Researcher: The target is an SCP2 domain-containing protein, and the site is a largely hydrophobic surface formed by helices, a short strand and adjoining loops. The binder is a nanobody.

Target sequence: MGQATEQFFAALPRRAPAVLRGPTDGTLQIDLTTGNRTEHWYVELAPGSAQVSREQRPAEATFTVGADLFEELADGRESALAAVFRNEATLSGNVLLFLLFRRFFPDPPGTRDPREVAREVVREQAGRSE

Starting nanobody: QLQLVESGGGLVQAGGSMRLSCAASGSVANYLVGWHRQAPGKQRELVAAIINDGILGDDSVKGRFTISRDNTKNTVYLQMNSLKVEDTAVYYCARSQRKYNWNWAYWGQGTQVTVSS

Structure prediction before any mutation:
Amino acid sequence: MGQATEQFFAALPRRAPAVLRGPTDGTLQIDLTTGNRTEHWYVELAPGSAQVSREQRPAEATFTVGADLFEELADGRESALAAVFRNEATLSGNVLLFLLFRRFFPDPPGTRDPREVAREVVREQAGRSE
Amino acid sequence: QLQLVESGGGLVQAGGSMRLSCAASGSVANYLVGWHRQAPGKQRELVAAIINDGILGDDSVKGRFTISRDNTKNTVYLQMNSLKVEDTAVYYCARSQRKYNWNWAYWGQGTQVTVSS
């Protein structure tokens, strides 16, 4: 398990108040694979709160990814959604929980938050709107 | 059973634009709807997806492809700009079985997009 991965999970409880500002709560299982082994991380999300444990429990969403690729996600060198699009990671269950959880990942260089881009487009179109 | 019908495909020159439509026989609101493509000899790949007001795009589209939705017509669109020969594929629309779920349960029959140099 890499240093960025350890720091990512260790920081979730501290970062949760700033990241989890809405009313949504739920559970995620994060499965990190290395060869034939799987390392389990269980995350409970609630308003302002993220609790992390090493349990394997049923969850409302499951994100499965190789440990090396997760290190890149945690380090901001790769995008979690892009990895799912390329079939390099697997997502199942509640999409909204995944979208909420991915806010904890740093953005890769040159990548912009789709909602930030949408806000800029809306502002420009409002000045010229049809 | 939910039915999805793609339209708008055809032949286009490289650098051109094309808009695909996916008409659903039921609601698309609060469901995950995605455009996938499959080129000859390749695996099917997700290109873009939409759920509610959230647009989920792959870095490979980098502003060239835009997914949008009209809930009153139960229709999802894929606007494709700056088309390249490698965009040639059969494009499929798919929707999740349940609201907010990441799965691809219902599929259209596909529409061919051919980009000529």
């Amino acid at each position: 398990m890499g240093q960025a991965t350890e720091q990512f999970f260790a920081a979730l409880p501290r970062r949760a108040p700033a990241v989890l500002r809405g009313p949504t709560d739920g559970t995620l299982q994060i499965d990190l694979t290395t060869g034939n082994r799987t390392e389990h991380w269980y995350v409970e999300l609630a308003p302002g709160s993220a609790q992390v444990s090493r349990e394997q429990r049923p969850a409302e969403a499951t994100f499965t990814v190789g440990a090396d690729l997760f290190e890149e996600l945690a380090d901001g060198r790769e995008s979690a959604l892009a990895a799912v699009f390329r079939n390099e990671a697997t997502l199942s269950g509640n999409v909204l929980l995944f979208l909420l959880f991915r806010r904890f990942f740093p953005d890769p260089p040159g990548t912009r938050d789709p909602r930030e881009v949408a806000r800029e487009v809306v502002r420009e179109q409002a000045g010229r709107s049809e | 059973q939910l039915q999805l019908v793609e339209s708008g495909g055809g032949l286009v020159q490289a650098g051109g634009s094309m808009r695909l439509s996916c008409a659903a026989s039921g609601s698309v609101a609060n469901y995950l709807v995605g455009w996938h493509r499959q080129a000859p000899g390749k695996q099917r790949e997700l290109v873009a997806a939409i759920i509610n007001d959230g647009i989920l795009g792959d870095d490979s589209v980098k502003g060239r492809f835009t997914i949008s939705r009209d809930n009153t017509k139960n229709t999802v669109y894929l606007q494709m700009n700056s088309l390249k020969v490698e965009d040639t594929a059969v494009y499929y629309c798919a929707r999740s079985q349940r609201k907010y779920n990441w799965n691809w349960a219902y599929w259209g029959q596909g529409t061919q997009v051919t980009v000529s140099s």

Modeller: The complexes are computer models, and every binding outcome is a prediction drawn from them, not a measurement. Numbering runs sequentially along each chain, without an antibody scheme.

At the start, the binder's framework residue L46 and CDR2 residue D58 rest against target F85. Also in CDR2, I51 meets target L96, and L56 meets target L81, F85 and L99. In CDR3, Y100 and W102 form backbone hydrogen bonds with target V95 and G93, respectively.

Researcher: The first round combines I51E and D58V, changing residues that touch target L96 and F85. What happens?

Modeller: The predicted effect is strongly negative, so the starting design remains the current lead. The variant cannot be placed reliably on the target, leaving no new contacts to interpret. A charge beside a leucine could be costly, but this pair cannot tell us which mutation is responsible.

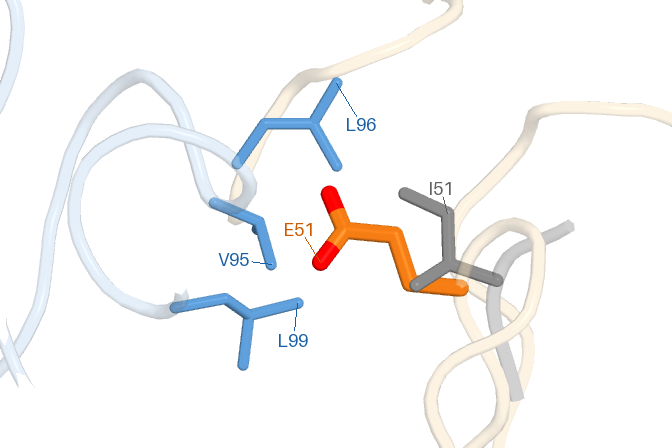
I51E is overlaid on the earlier design's pose near target V95, L96 and L99, with the old side chain gray, the new one orange and target residues blue. Each close-up shows one of several predicted models, with close polar atoms joined by dashes; the text follows the consensus of the predictions, so the two can differ.

Researcher: G54 in CDR2 has no consistent contact with the target. What does G54Y do?

Modeller: Predicted affinity is much higher, and this becomes the current lead. The binder shifts its pose, Y54 lies against target L96 and L99, and binder N101 gains a contact with target G93. The aromatic ring probably covers hydrophobic surface that glycine, having no side chain, leaves exposed.

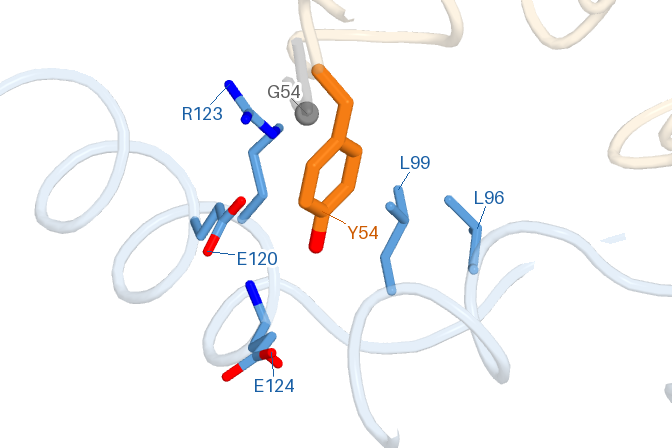
G54Y is shown with target L96, L99, E120, R123 and E124.

Researcher: Nearby in the same loop, N52 only grazes target L96. How does N52Y fare?

Modeller: It is predicted to be strongly deleterious and is dropped. The tyrosine still makes only glancing contact with L96, while binder N101 loses its contact with target G93. A bulky ring here may disturb the fit without adding useful packing.

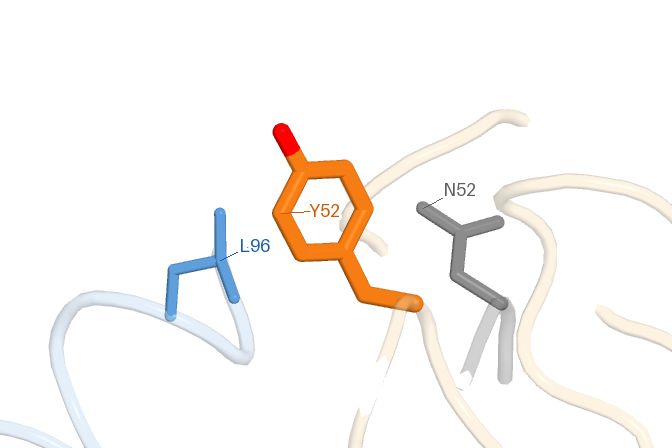
N52Y is shown beside target L96.

Researcher: What about D58V alone, at the CDR2 position resting against target F85?

Modeller: Predicted binding is greatly reduced, so D58 stays. Valine still touches F85, but the pose changes. Although a hydrophobic residue might seem a natural partner for phenylalanine, aspartate may help maintain the binder's local shape. This mutation could account for the first round's result, leaving the effect of I51E unresolved.

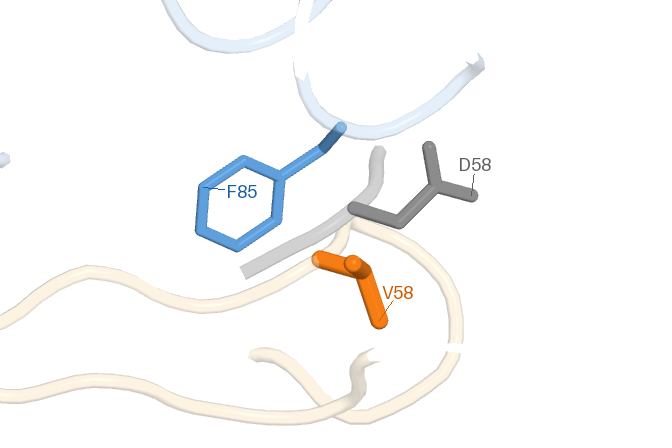
D58V is shown next to target F85.

Researcher: In the current lead, W102 of CDR3 contacts target V84, L91 and V95, besides its backbone bond to G93. What follows from W102R?

Modeller: It is expected to reduce affinity sharply, and the lead keeps W102. No dependable bound arrangement emerges. The likely problem is that a flexible, charged side chain replaces a broad ring system among three hydrophobic target residues.

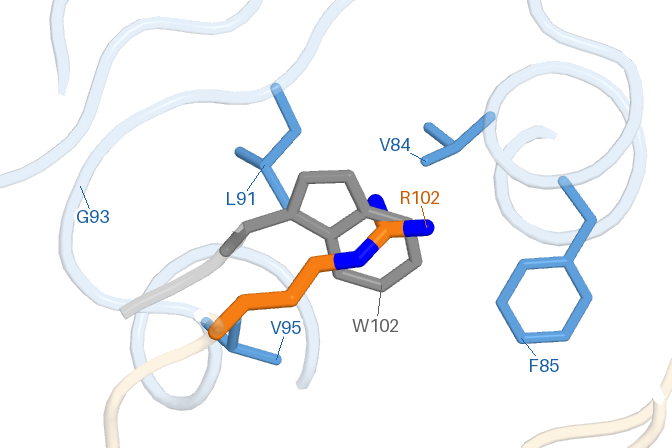
W102R is shown with target V84, F85, L91, G93 and V95.

Researcher: The next round pairs I51V with G57Y in CDR2. I51 now touches target V95 and L96, while G57 just brushes target F85.

Modeller: The pair is predicted to be beneficial, and both mutations enter the current lead. V51 keeps the same two partners, and Y57 remains at the fringe of F85. These contacts do not explain the gain, and neither mutation can be credited separately.

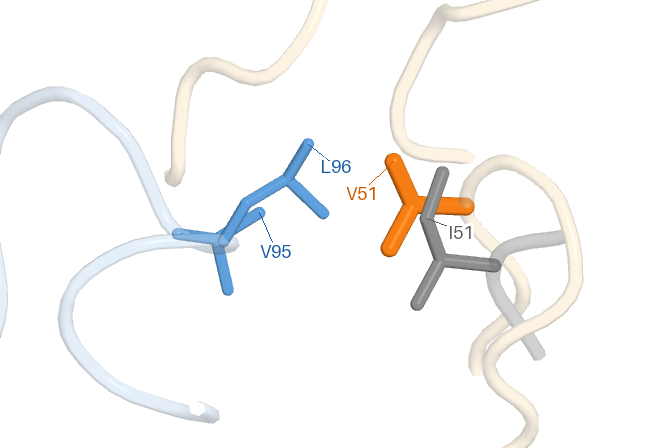
I51V is shown against target V95 and L96.

Researcher: I55, also in CDR2, makes no lasting contact with the target. What is predicted for I55L?

Modeller: Predicted binding is improved, and L55 is carried forward. Leucine has no regular target partner either, so the contacts offer no explanation. Moving the side chain's branch point might help the loop position its neighbours, Y54 and L56.

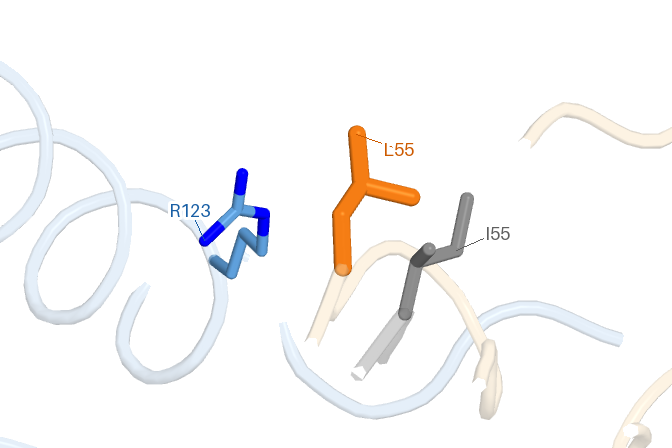
I55L is shown with target R123.

Researcher: Now take N52Q with Y54G. Binder N52 skims target L96, and Y54 at this stage touches target L96, L99, E120 and R123.

Modeller: Predicted affinity is lower, and neither mutation is kept. Q52 makes fuller contact with L96, but G54 holds none of the tyrosine's partners. Given the earlier result for G54Y, losing the ring is the likely cause, although the glutamine's own contribution is unknown.

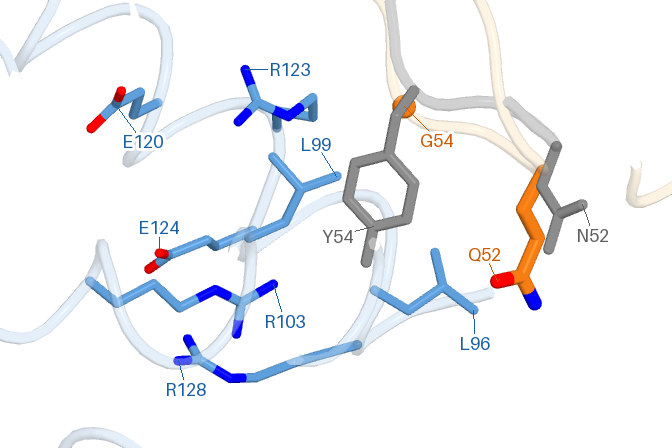
Y54G and N52Q are shown with target L96, L99, R103, E120, R123, E124 and R128.

Researcher: How about D53E in CDR2 together with N101R in CDR3? D53 lies against target R123, and N101 against target G93.

Modeller: The predicted effect is negative, so the current lead stands. Both new residues retain those partners, but E53 comes close to target E130, another negative charge. Binder W102 gains contact with target F85 and loses its backbone bond to G93. Charge repulsion or the missing bond could contribute, though this round does not separate the two mutations.

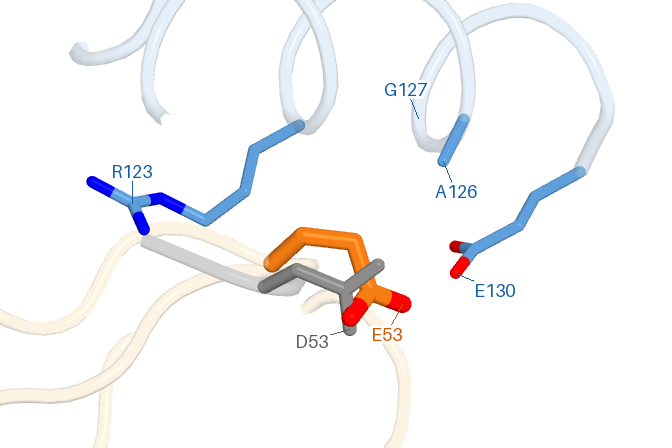
D53E is shown with target R123, A126, G127 and E130.

Researcher: Next come Y100R and N101H, both in CDR3. Y100 touches target L96 and R128 and bonds to the backbone of V95, while N101 meets target G93.

Modeller: Together they are predicted to be neutral, and they are not adopted. R100 preserves the backbone bond and the L96 contact but loses R128, and H101 still meets G93. Backbone bonding does not require a particular side chain, which may help explain the tolerance, though opposing effects could also cancel.

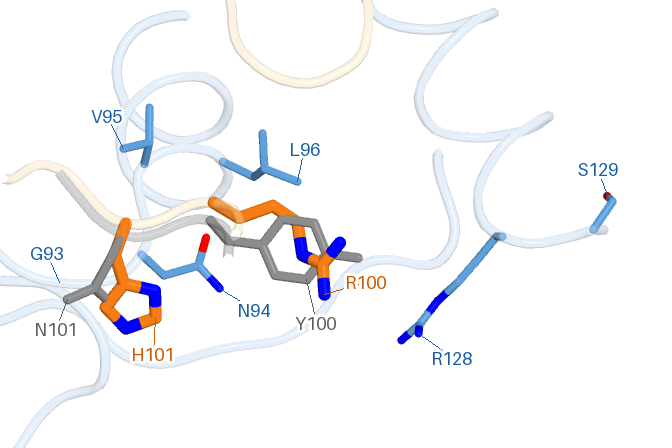
Y100R and N101H are shown with target G93, N94, V95, L96, R128 and S129.

Researcher: Back in CDR2, what does N52L make of the asparagine's marginal contact with target L96?

Modeller: Predicted binding is essentially unchanged, so N52 stays. Leucine does settle against L96, but an added hydrophobic contact need not bring a net gain. The position seems to accommodate leucine more readily than the larger tyrosine, although those mutations are made on different leads.

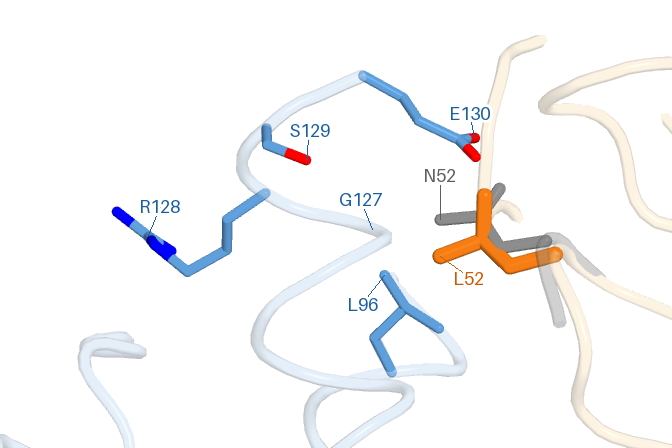
N52L is shown with target L96, G127, R128, S129 and E130.

Researcher: W102I puts an aliphatic side chain where the CDR3 tryptophan meets target V84, L91 and V95. How does that compare?

Modeller: Predicted affinity is far lower, and the mutation is discarded. I102 keeps the backbone bond to target G93 and touches L91 and S92, but no longer reaches V84 or V95. Binder D53 also ends up near the like-charged target E130. Taken with W102R, this suggests that the position needs tryptophan's size and shape as well as its hydrophobicity.

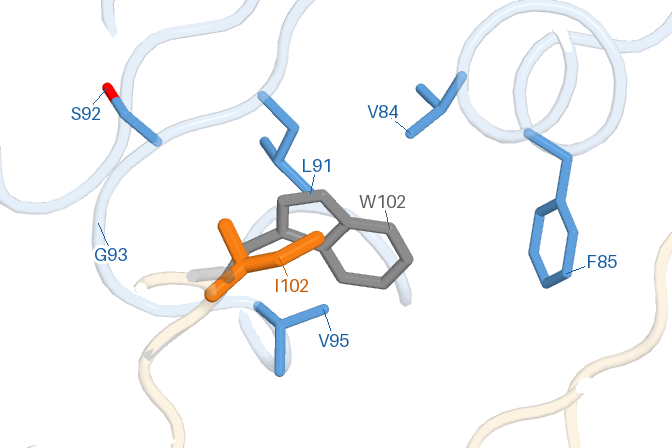
W102I is shown with target V84, F85, L91, S92, G93 and V95.

Researcher: And D53E by itself, at the CDR2 position that touches target R123?

Modeller: It is predicted to be neutral, and the lead retains D53. Here E53 has no persistent target contact, so the R123 contact appears dispensable. The earlier loss with D53E and N101R therefore probably comes from the arginine or from the combination.

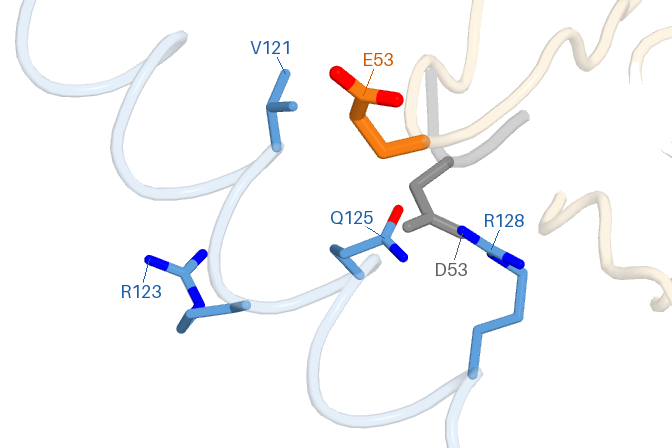
D53E is shown with target V121, R123, Q125 and R128.

Researcher: What about Y100Q in CDR3, where tyrosine contacts target L96 and R128 and bonds to the V95 backbone?

Modeller: Predicted affinity is about the same, and the current lead is unchanged. Q100 maintains the backbone bond and the L96 contact while giving up R128. Neither the aromatic ring nor its contact with R128 seems essential.

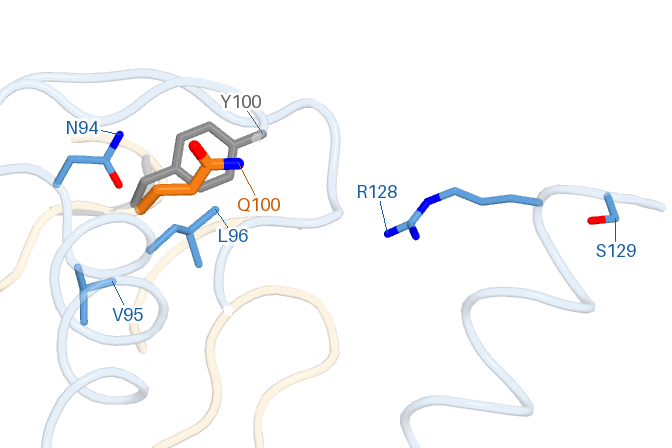
Y100Q is shown with target N94, V95, L96, R128 and S129.

Researcher: Y100L replaces that same tyrosine, beside target V95, L96 and R128, with leucine. What is the result?

Modeller: It is expected to reduce affinity, so Y100 stays. L100 keeps the V95 backbone bond and the L96 contact. It loses R128, but so do glutamine and arginine, making that an unlikely explanation. Here, however, binder V51 also loses contact with target L96, so the branched leucine may disturb neighbouring packing.

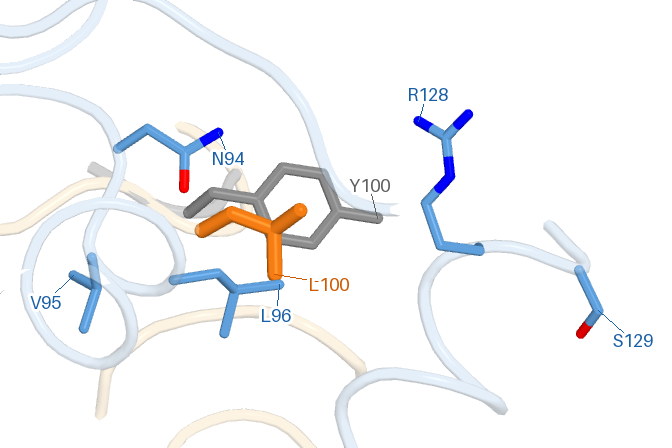
Y100L is shown with target N94, V95, L96, R128 and S129.

Researcher: Which design ranks highest overall?

Modeller: The one carrying I51V, G54Y, I55L and G57Y, all in CDR2. Its predicted affinity is much higher than that of the starting design, and its interface is modelled with confidence.

Its sequence is: QLQLVESGGGLVQAGGSMRLSCAASGSVANYLVGWHRQAPGKQRELVAAIVNDYLLYDDSVKGRFTISRDNTKNTVYLQMNSLKVEDTAVYYCARSQRKYNWNWAYWGQGTQVTVSS

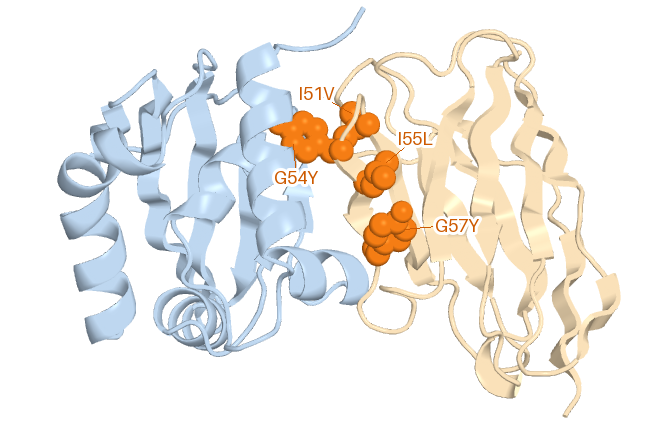
The whole final complex is shown with the target pale blue, the binder pale orange and the side chains that differ from the start as orange spheres.

Researcher: So what does this target want from a binder?

Modeller: The predictions favor large aromatic side chains at two binder positions: Y54, covering target L96 and L99 and reaching E120 and R123, and W102, spanning target V84, L91 and V95. Backbone bonds from binder positions 100 and 102 to target V95 and G93 accompany that packing. Binder L46 and L56 add hydrophobic contact around target F85, although neither is varied here. In CDR2, the predictions also favor aspartate over valine at 58, leucine over isoleucine at 55, and V51 with Y57 as a pair.

There is some freedom elsewhere in the binder, since N52L, D53E, Y100Q and the combination of Y100R with N101H leave predicted binding about the same. The predictions argue against tyrosine at 52, glycine at 54, leucine at 100, and arginine or isoleucine at 102. I51E and N101R call for caution, but each appears only alongside another mutation. Even on this hydrophobic site, the models favor side chains whose shape suits the particular position over a general increase in hydrophobicity.